# Substitutions in a minibinder against a PemK/MazF family toxin

The starting design is an 86-residue, three-helix minibinder docked against a PemK/MazF family toxin from a type II toxin-antitoxin system of Lactobacillaceae.

Target sequence: MSSNYIPEQQDIVWINFQPSKANELKGRHPAVVLSNSGYTMVTGLVAVSPITHAADNRLKELFVPIKTNFGIEGFVNPLQFHTFSMAGRHVEFAGGLLDDASFAVVLRVHQQILNYV

Starting binder sequence: MTEEEYRAEFREVWEDHKAIRKRATAQGVELLESMMRNAIANGADEEEAVEFYGGLIERVYSYSAGQTEENFEPIFLKARERLEAQ

Structure prediction before any mutation:
């Protein structure tokens, strides 16, 4: 039913950040997909950064403000990136992709975080 | 939304998704090939490594080839219907 969707890099998805019953959607948040679909198909894992309304966060100046034409708006928090198993997370396409400019900023932040190899 | 608006939005999302998937597939295959070469250089059995990594590469290509506009549209529609239910 929803089983043939494999997230693609730059997709915005709905995902459960805490494991829940298969038919419950507790802790459901939008997120931008960082991993490519090949990674997910091989591993069963998806890497994401959350989208939040945390306007009162002390580090919000580092967040990426976004607005979409499919009902998702707020801030990408690029300071967090999580790898989740697709199983039990109810990952669903949210209706579109993050815009190229915003995604480039997100990737640049992650490159800086991880650029010590 | 009108049928014309729906078609335009779907087309835009599909074309973006397709372009990104094609690029990501090529990058993923290149990574798997690099990992295979590294494993062999570090003493892995060549025949076993070629079989293992080749199988993963084949699965990546097969998935990419199976992602058609027809298969993607139901996923897009479900997401946009969810938005309207809010």
């Amino acid at each position: 039913m929803s089983s043939n969707y494999i997230p693609e890099q730059q997709d915005i998805v709905w995902i459960n950040f805490q494991p829940s019953k298969a038919n419950e959607l507790k802790g459901r948040h939008p997120a931008v997909v960082l991993s490519n679909s090949g990674y997910t198909m091989v591993t069963g894992l998806v890497a994401v950064s959350p989208i939040t309304h945390a306007a009162d966060n002390r580090l919000k100046e580092l967040f990426v403000p976004i607005k979409t034409n499919f009902g998702i708006e707020g801030f990408v928090n690029p300071l967090q990136f999580h790898t989740f198993s697709m199983a039990g997370r109810h990952v669903e396409f949210a209706g579109g992709l993050l815009d190229d400019a915003s995604f480039a900023v997100v990737l640049r932040v992650h490159q800086q975080i991880l650029n010590y190899v | 939304m009108t049928e014309e608006e729906y078609r335009a939005e779907f087309r835009e999302v599909w074309e973006d998704h397709k372009a990104i998937r094609k690029r990501a597939t090529a990058q993923g295959v290149e990574l798997l090939e690099s990992m295979m070469r590294n494993a062999i250089a570090n003493g892995a059995d060549e025949e076993e490594a070629v079989e293992f990594y080749g199988g993963l590469i084949e699965r990546v290509y097969s998935y990419s080839a199976g992602q058609t506009e027809e298969n993607f549209e139901p996923i897009f529609l479900k997401a946009r219907e969810r938005l309207e239910a809010q």

On binder helix 1, V13 lies against target F93 and G96, while H17, I20 and R21 cover target E8 through D11 and A24 meets target N36. On helix 2, L56 contacts target V42, and Y63 rests on target I6, S37 and M41. Helix 3 gathers F72, I75 and A79 around target F93, with R80 and L83 against target F70.

All structures and binding effects here are model predictions, so experiments might show something different. Each mutant is compared with the parent sequence, meaning the best design so far.

## L83A

Binder L83, near the end of helix 3, leans on target F70. Shortening it to alanine is predicted to stabilize the complex, and L83A enters the parent sequence.

Alanine still reaches F70, which suggests that the extra bulk of leucine is unnecessary. Helix 1 contacts also adjust, including a new salt bridge from binder R21 to target E8, so the benefit may not be local.

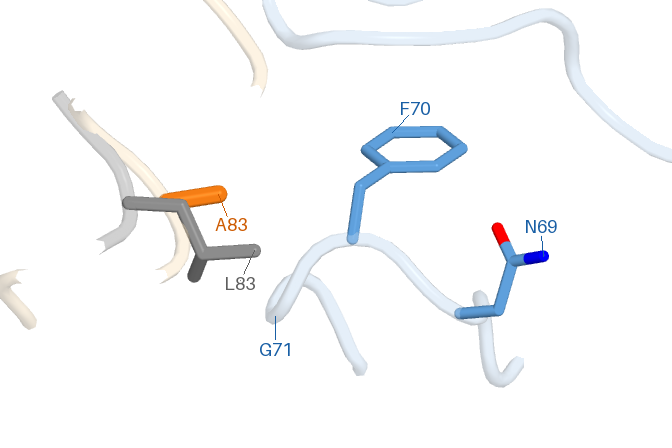
L83A beside target N69, F70 and G71, with the old side chain in gray, the new one in orange and target residues in blue. Only one of the repeated predictions is pictured each time, with dashes for its possible hydrogen bonds; the text follows the consensus of the predictions, so the two can differ.

## H17R

Binder H17 rests on target E8 and hydrogen-bonds to target D11. With arginine here, the design is predicted to bind far worse, so histidine stays.

The binder adopts a different pose, with R17 against target L97 and D99. Although arginine seems a natural partner for acidic residues, it probably cannot reproduce the geometry of the compact histidine ring.

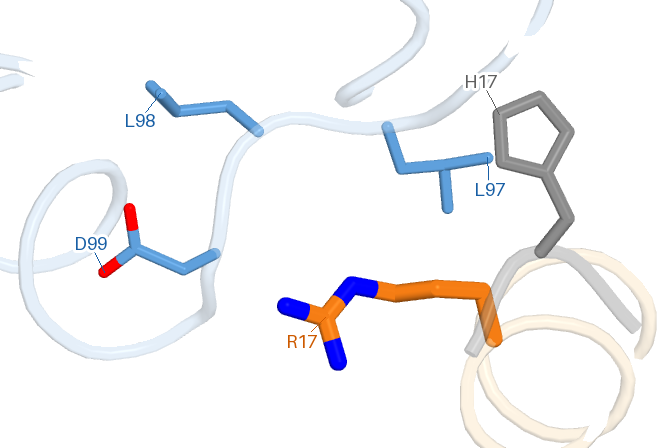
H17R near target L97, L98 and D99, with the old binder laid onto the new pose.

## N71H/R80S

On helix 3, N71 only grazes target N4, whereas R80 lies along target F70 and G95 and hydrogen-bonds to the G95 backbone. The predicted effect of replacing both is strongly negative, and neither substitution is kept.

No reliable binding arrangement emerges. Serine is probably too short to preserve the contacts of R80, although N71H may share the responsibility.

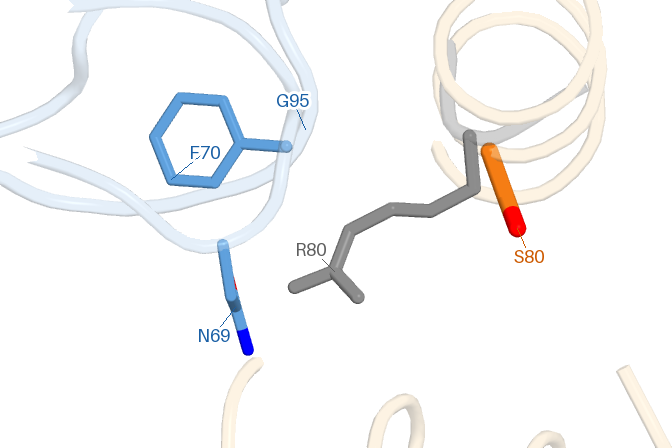
R80S with target N69, F70 and G95.

## F72L

Binder F72 on helix 3 meets the ring of target F93. The leucine mutant is far inferior by the score and is set aside.

Its placement on the target is uncertain. Leucine remains hydrophobic, so the loss suggests that the size or flat shape of phenylalanine matters.

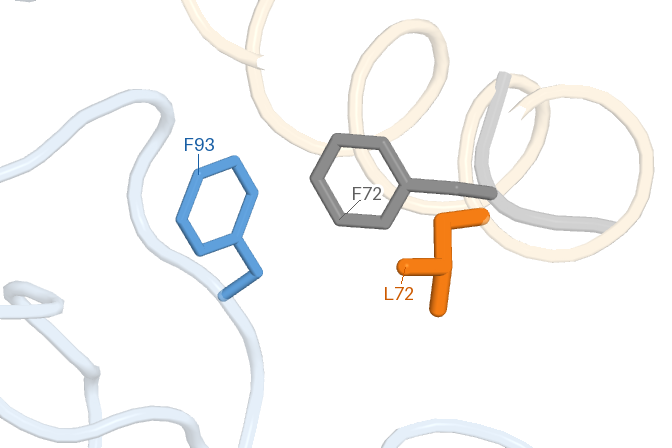
F72L beside target F93, with the mutant laid onto the parent's pose.

## Y63I/A83Y

Binder Y63 spans target I6, S37 and M41, and binder A83 touches target F70. Shrinking the first and enlarging the second is predicted to destabilize the complex greatly, leaving the parent sequence unchanged.

The pose shifts. I63 retains only I6, Y83 merely skims target N69 and G71, and helix 1 loses contacts with target E8 and D11. Lost packing at position 63, crowding at 83, or both could be the cause.

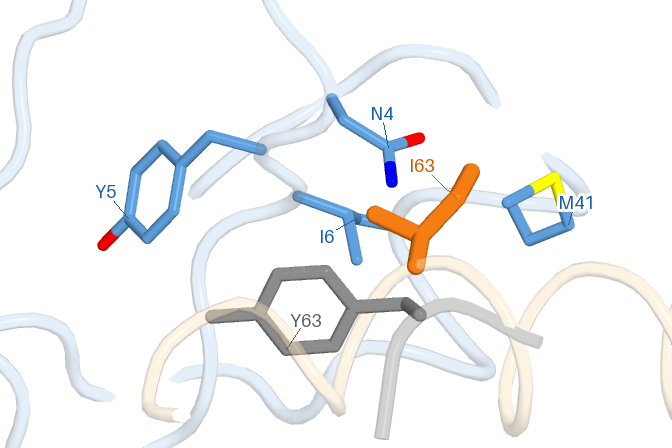
Y63I with target N4, Y5, I6 and M41, with the old binder laid onto the new pose.

## R80W

Tryptophan replaces binder R80, which contacts target F70 and G95. This mutant is predicted to bind worse, and arginine remains.

W80 keeps both partners and the G95 backbone hydrogen bond, and adds target N69. The contacts do not explain the decline.

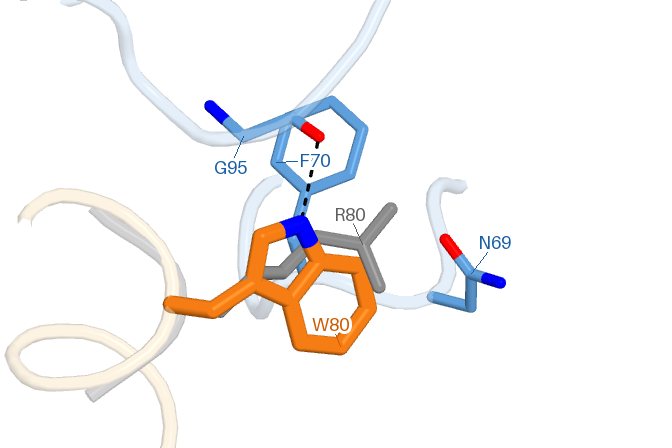
R80W among target N69, F70 and G95.

## R21N/Y63R

Binder R21 forms a salt bridge with target E8, while binder Y63 covers target I6, S37 and M41. The double mutant is far inferior by the score and is dropped.

It has no dependable pose. Plausibly, asparagine forfeits a charge pair while arginine puts charge on a largely nonpolar patch, but the two effects cannot be separated.

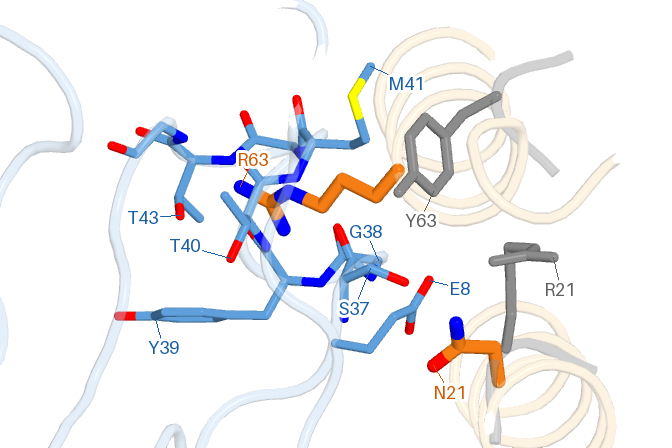
R21N/Y63R with target E8 and S37 through G44, with the mutant laid onto the parent's pose.

## D16K/G28F

On helix 1, D16 brushes target L97, and G28 makes no consistent target contact. The predicted effect of this pair is positive, and both substitutions join the parent sequence.

K16 lies against L97 and forms a salt bridge with target D100, which the old aspartate may have repelled. F28 reaches target N36, G38, Y39 and V42, probably burying surface that glycine leaves open. Either or both could account for the gain, which comes despite the loss of the salt bridge between binder R21 and target E8.

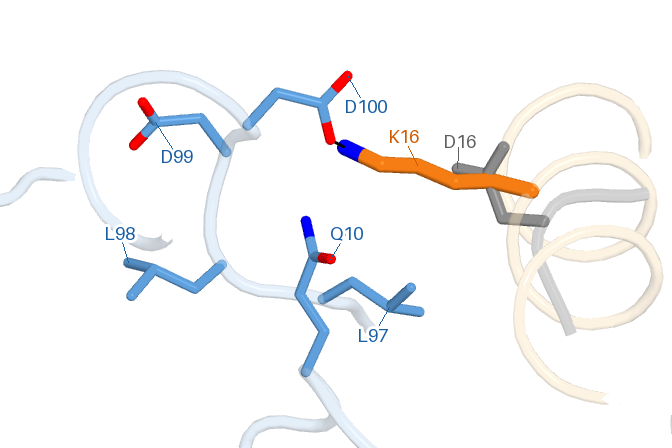
D16K with target Q10 and L97 through D100.

## V13W

Binder V13 now has only faint contact with target F93, G95, G96 and L97. Tryptophan here is predicted to destabilize the complex and is not carried forward.

W13 presses against F93, G96 and L97, while target F93 gains binder F76 as a partner and loses binder F72. The large indole may fill this space at the expense of an important neighboring contact.

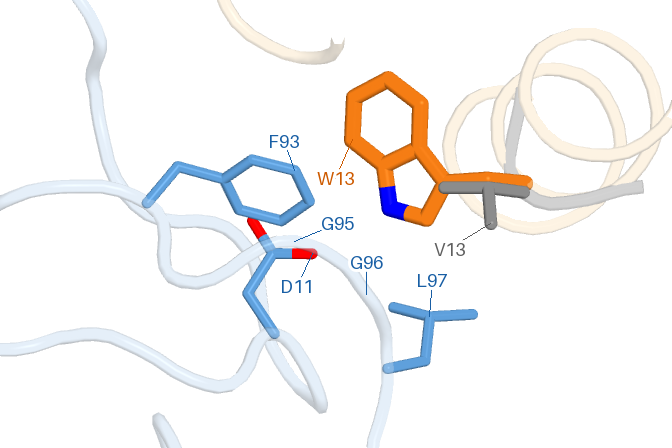
V13W with target D11, F93, G95, G96 and L97.

## R23T

Binder R23 on helix 1 just reaches target Q9. Threonine leaves predicted binding about the same, and the parent sequence keeps arginine.

T23 makes no lasting target contact, as would fit a position at the margin of the interface.

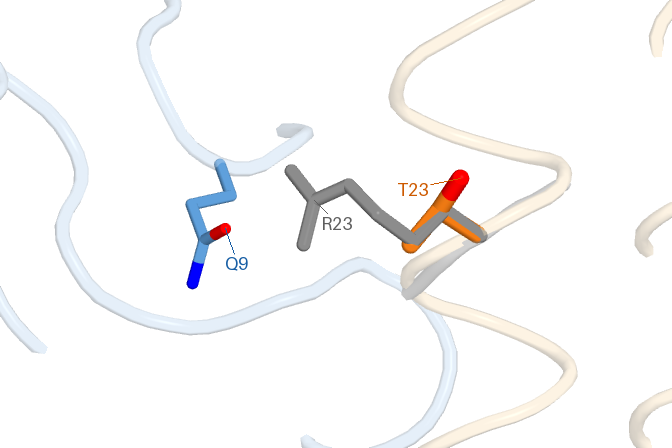
R23T near target Q9.

## Y63M/A79M

Binder Y63 sits on target I6 and M41, and binder A79 fits against target F93 and A94. With methionine at both positions, the design is predicted to bind far worse, and the pair is rejected.

The mutant cannot be placed with confidence. Position 63 may need its ring, or position 79 may lack room for a long side chain, but neither is tested alone.

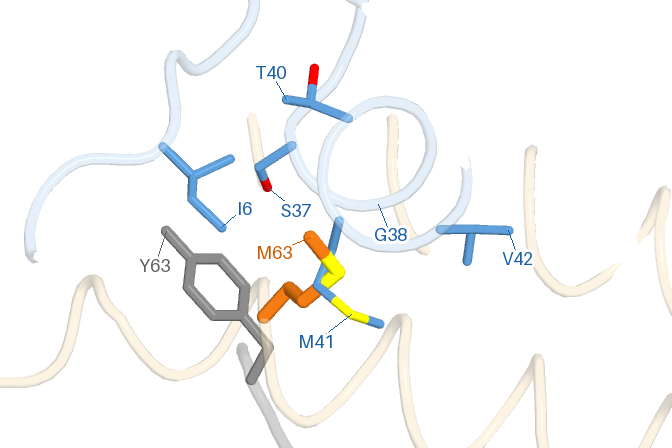
Y63M near target I6, S37, M41 and V42, with the mutant laid onto the parent's pose.

## V13F

Binder V13, still only loosely touching target F93 and G95 through L97, now becomes phenylalanine. The mutant is superior by the score and becomes the parent sequence.

Like tryptophan, F13 contacts target F93, G96 and L97, and binder F76 again meets F93. This time binder F72 keeps its hold on F93 and also gains target Y5. A single ring appears to fill the space without displacing its neighbors.

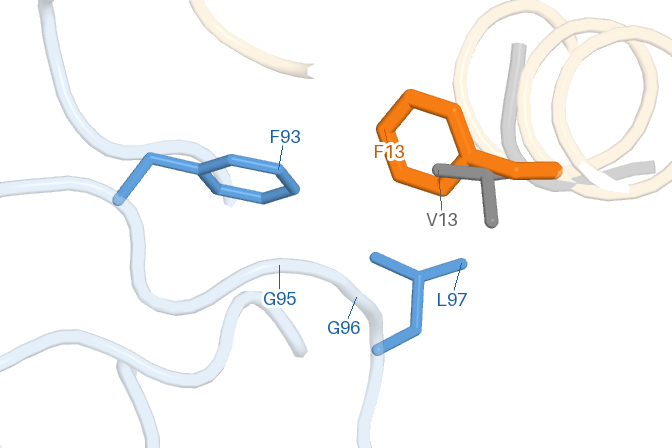
V13F with target F93, G95, G96 and L97.

## E9L

Binder E9 on helix 1 makes glancing contact with target N69. The predicted effect of leucine is roughly neutral, so E9 is retained.

L9 is similarly peripheral. Binder R80 gains a hydrogen bond to the target N69 backbone but loses packing against target G95, changes that may offset each other.

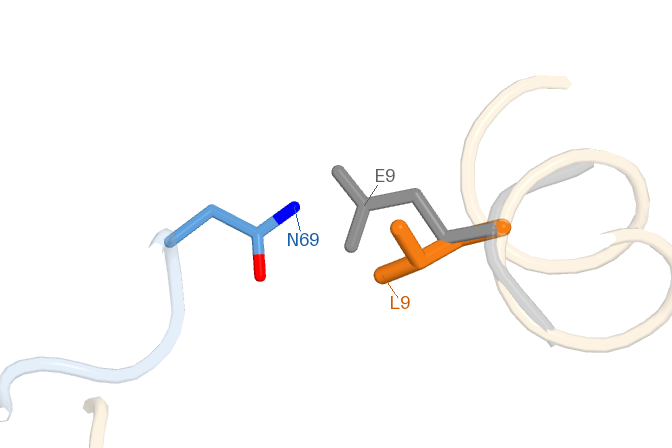
E9L near target N69.

## H17I/F72I

Binder H17 contacts target E8 and hydrogen-bonds to D11, while binder F72 lies against target Y5 and F93. Isoleucine at both sites has a strongly negative predicted effect, and the parent sequence stands.

No trustworthy pose results. The isoleucine side chain offers neither a hydrogen bond nor an aromatic face, and the earlier single mutants suggest that either loss could matter.

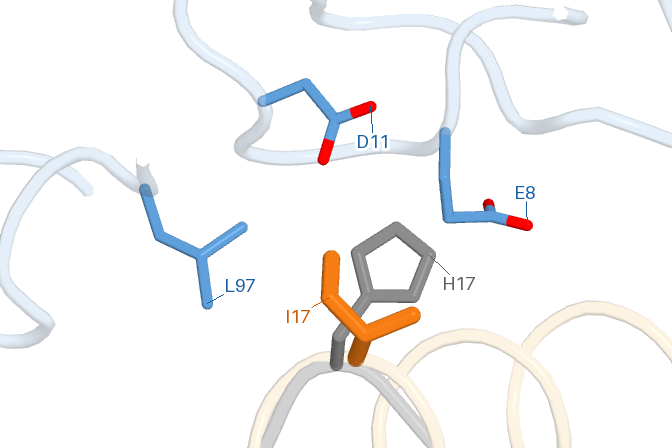
H17I with target E8, D11 and L97, with the mutant laid onto the parent's pose.

## F72M

Methionine takes the place of binder F72 against target Y5 and F93. The mutant is inferior by the score, so phenylalanine stays.

M72 still touches both rings. Its flexible chain may adapt better than branched leucine, whose penalty in an earlier parent sequence is larger, yet it probably cannot match packing between aromatic rings.

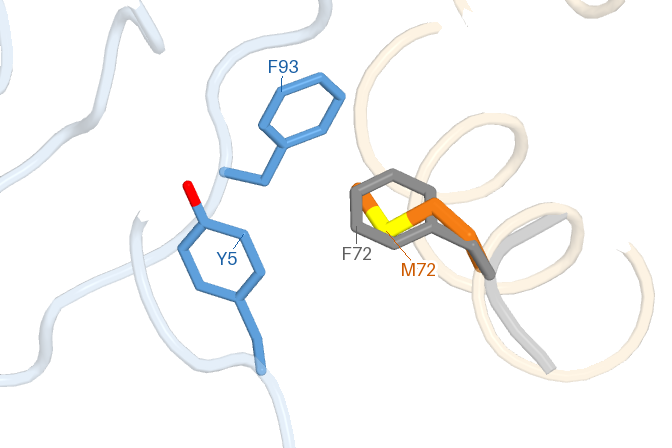
F72M with target Y5 and F93.

## R80M

Binder R80 lies on target F70 and G95 and hydrogen-bonds to target N69 and the G95 backbone. Methionine is predicted to destabilize the complex and is not adopted.

M80 only skims these three residues, and both hydrogen bonds disappear. Arginine likely suits these loops through its combination of reach, flexibility and a polar tip.

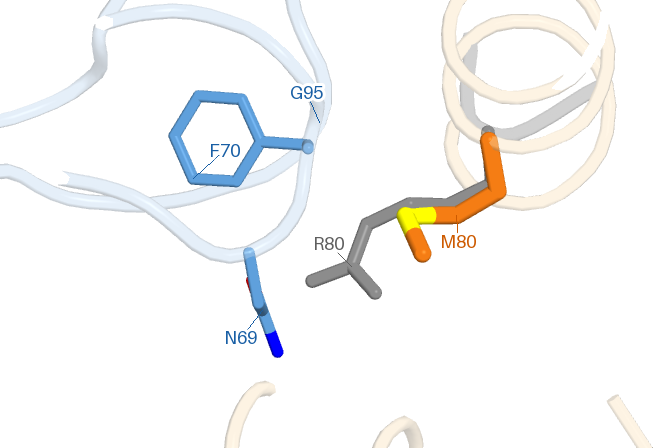
R80M with target N69, F70 and G95.

## R59V

Binder R59 on helix 2 lightly touches target M41. The valine mutant is about equal by the score, and the parent sequence is unchanged.

V59 makes the same marginal contact, suggesting that this position contributes little.

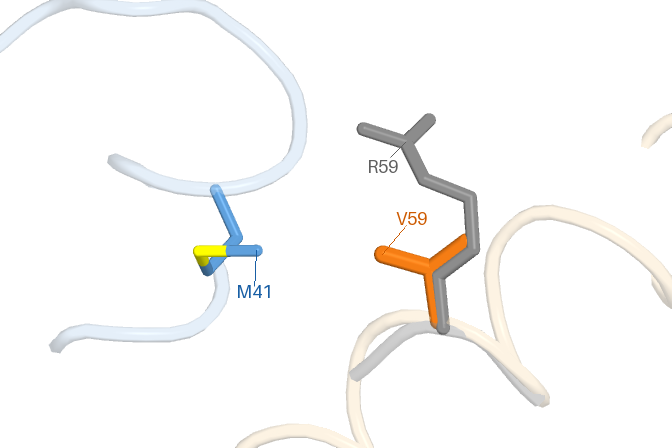
R59V near target M41.

## The final design and what this target wants

The best design carries V13F/D16K/G28F/L83A. It is predicted to bind far better than the starting design, and its interface is modelled with confidence.

Final binder sequence: MTEEEYRAEFREFWEKHKAIRKRATAQFVELLESMMRNAIANGADEEEAVEFYGGLIERVYSYSAGQTEENFEPIFLKARERAEAQ

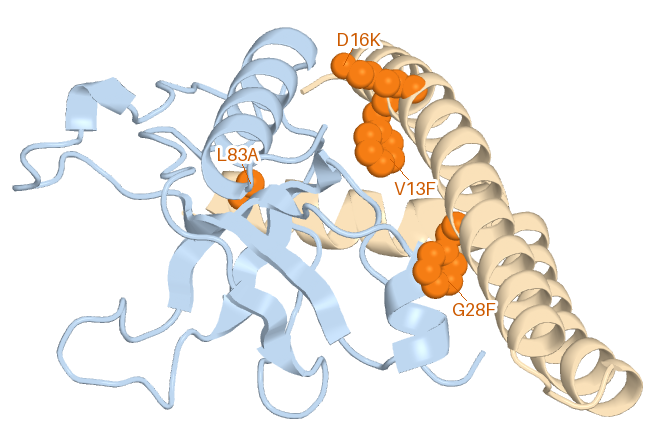
The final complex, with the target in pale blue, the binder in pale orange and the side chains that differ from the start as orange spheres.

The predictions favor a hydrophobic cluster around target F93 and Y5, built from binder F13, F72, I75, F76 and A79. Phenylalanine is the best residue tried at both 13 and 72. A second patch, target N36 through V42, is covered by binder A24, F28, L56, V60 and Y63. The favored designs have rings at 28 and 63 and a small residue at 79, although that evidence comes only from paired substitutions.

Around these patches, the predictions favor specific polar partners: binder H17 for target D11, binder R80 for target N69 and the G95 backbone, and binder K16, introduced together with F28, for target D100. Alanine at binder position 83 is enough to meet target F70, while the substitutions tried at 9, 23 and 59 make little difference.

The predictions argue against tryptophan at binder position 13 or 80, arginine at 17, aliphatic side chains at 72, and removing the polar tip at 80. On this surface they reward side chains that fit alongside the existing contacts, and added bulk alone is not enough.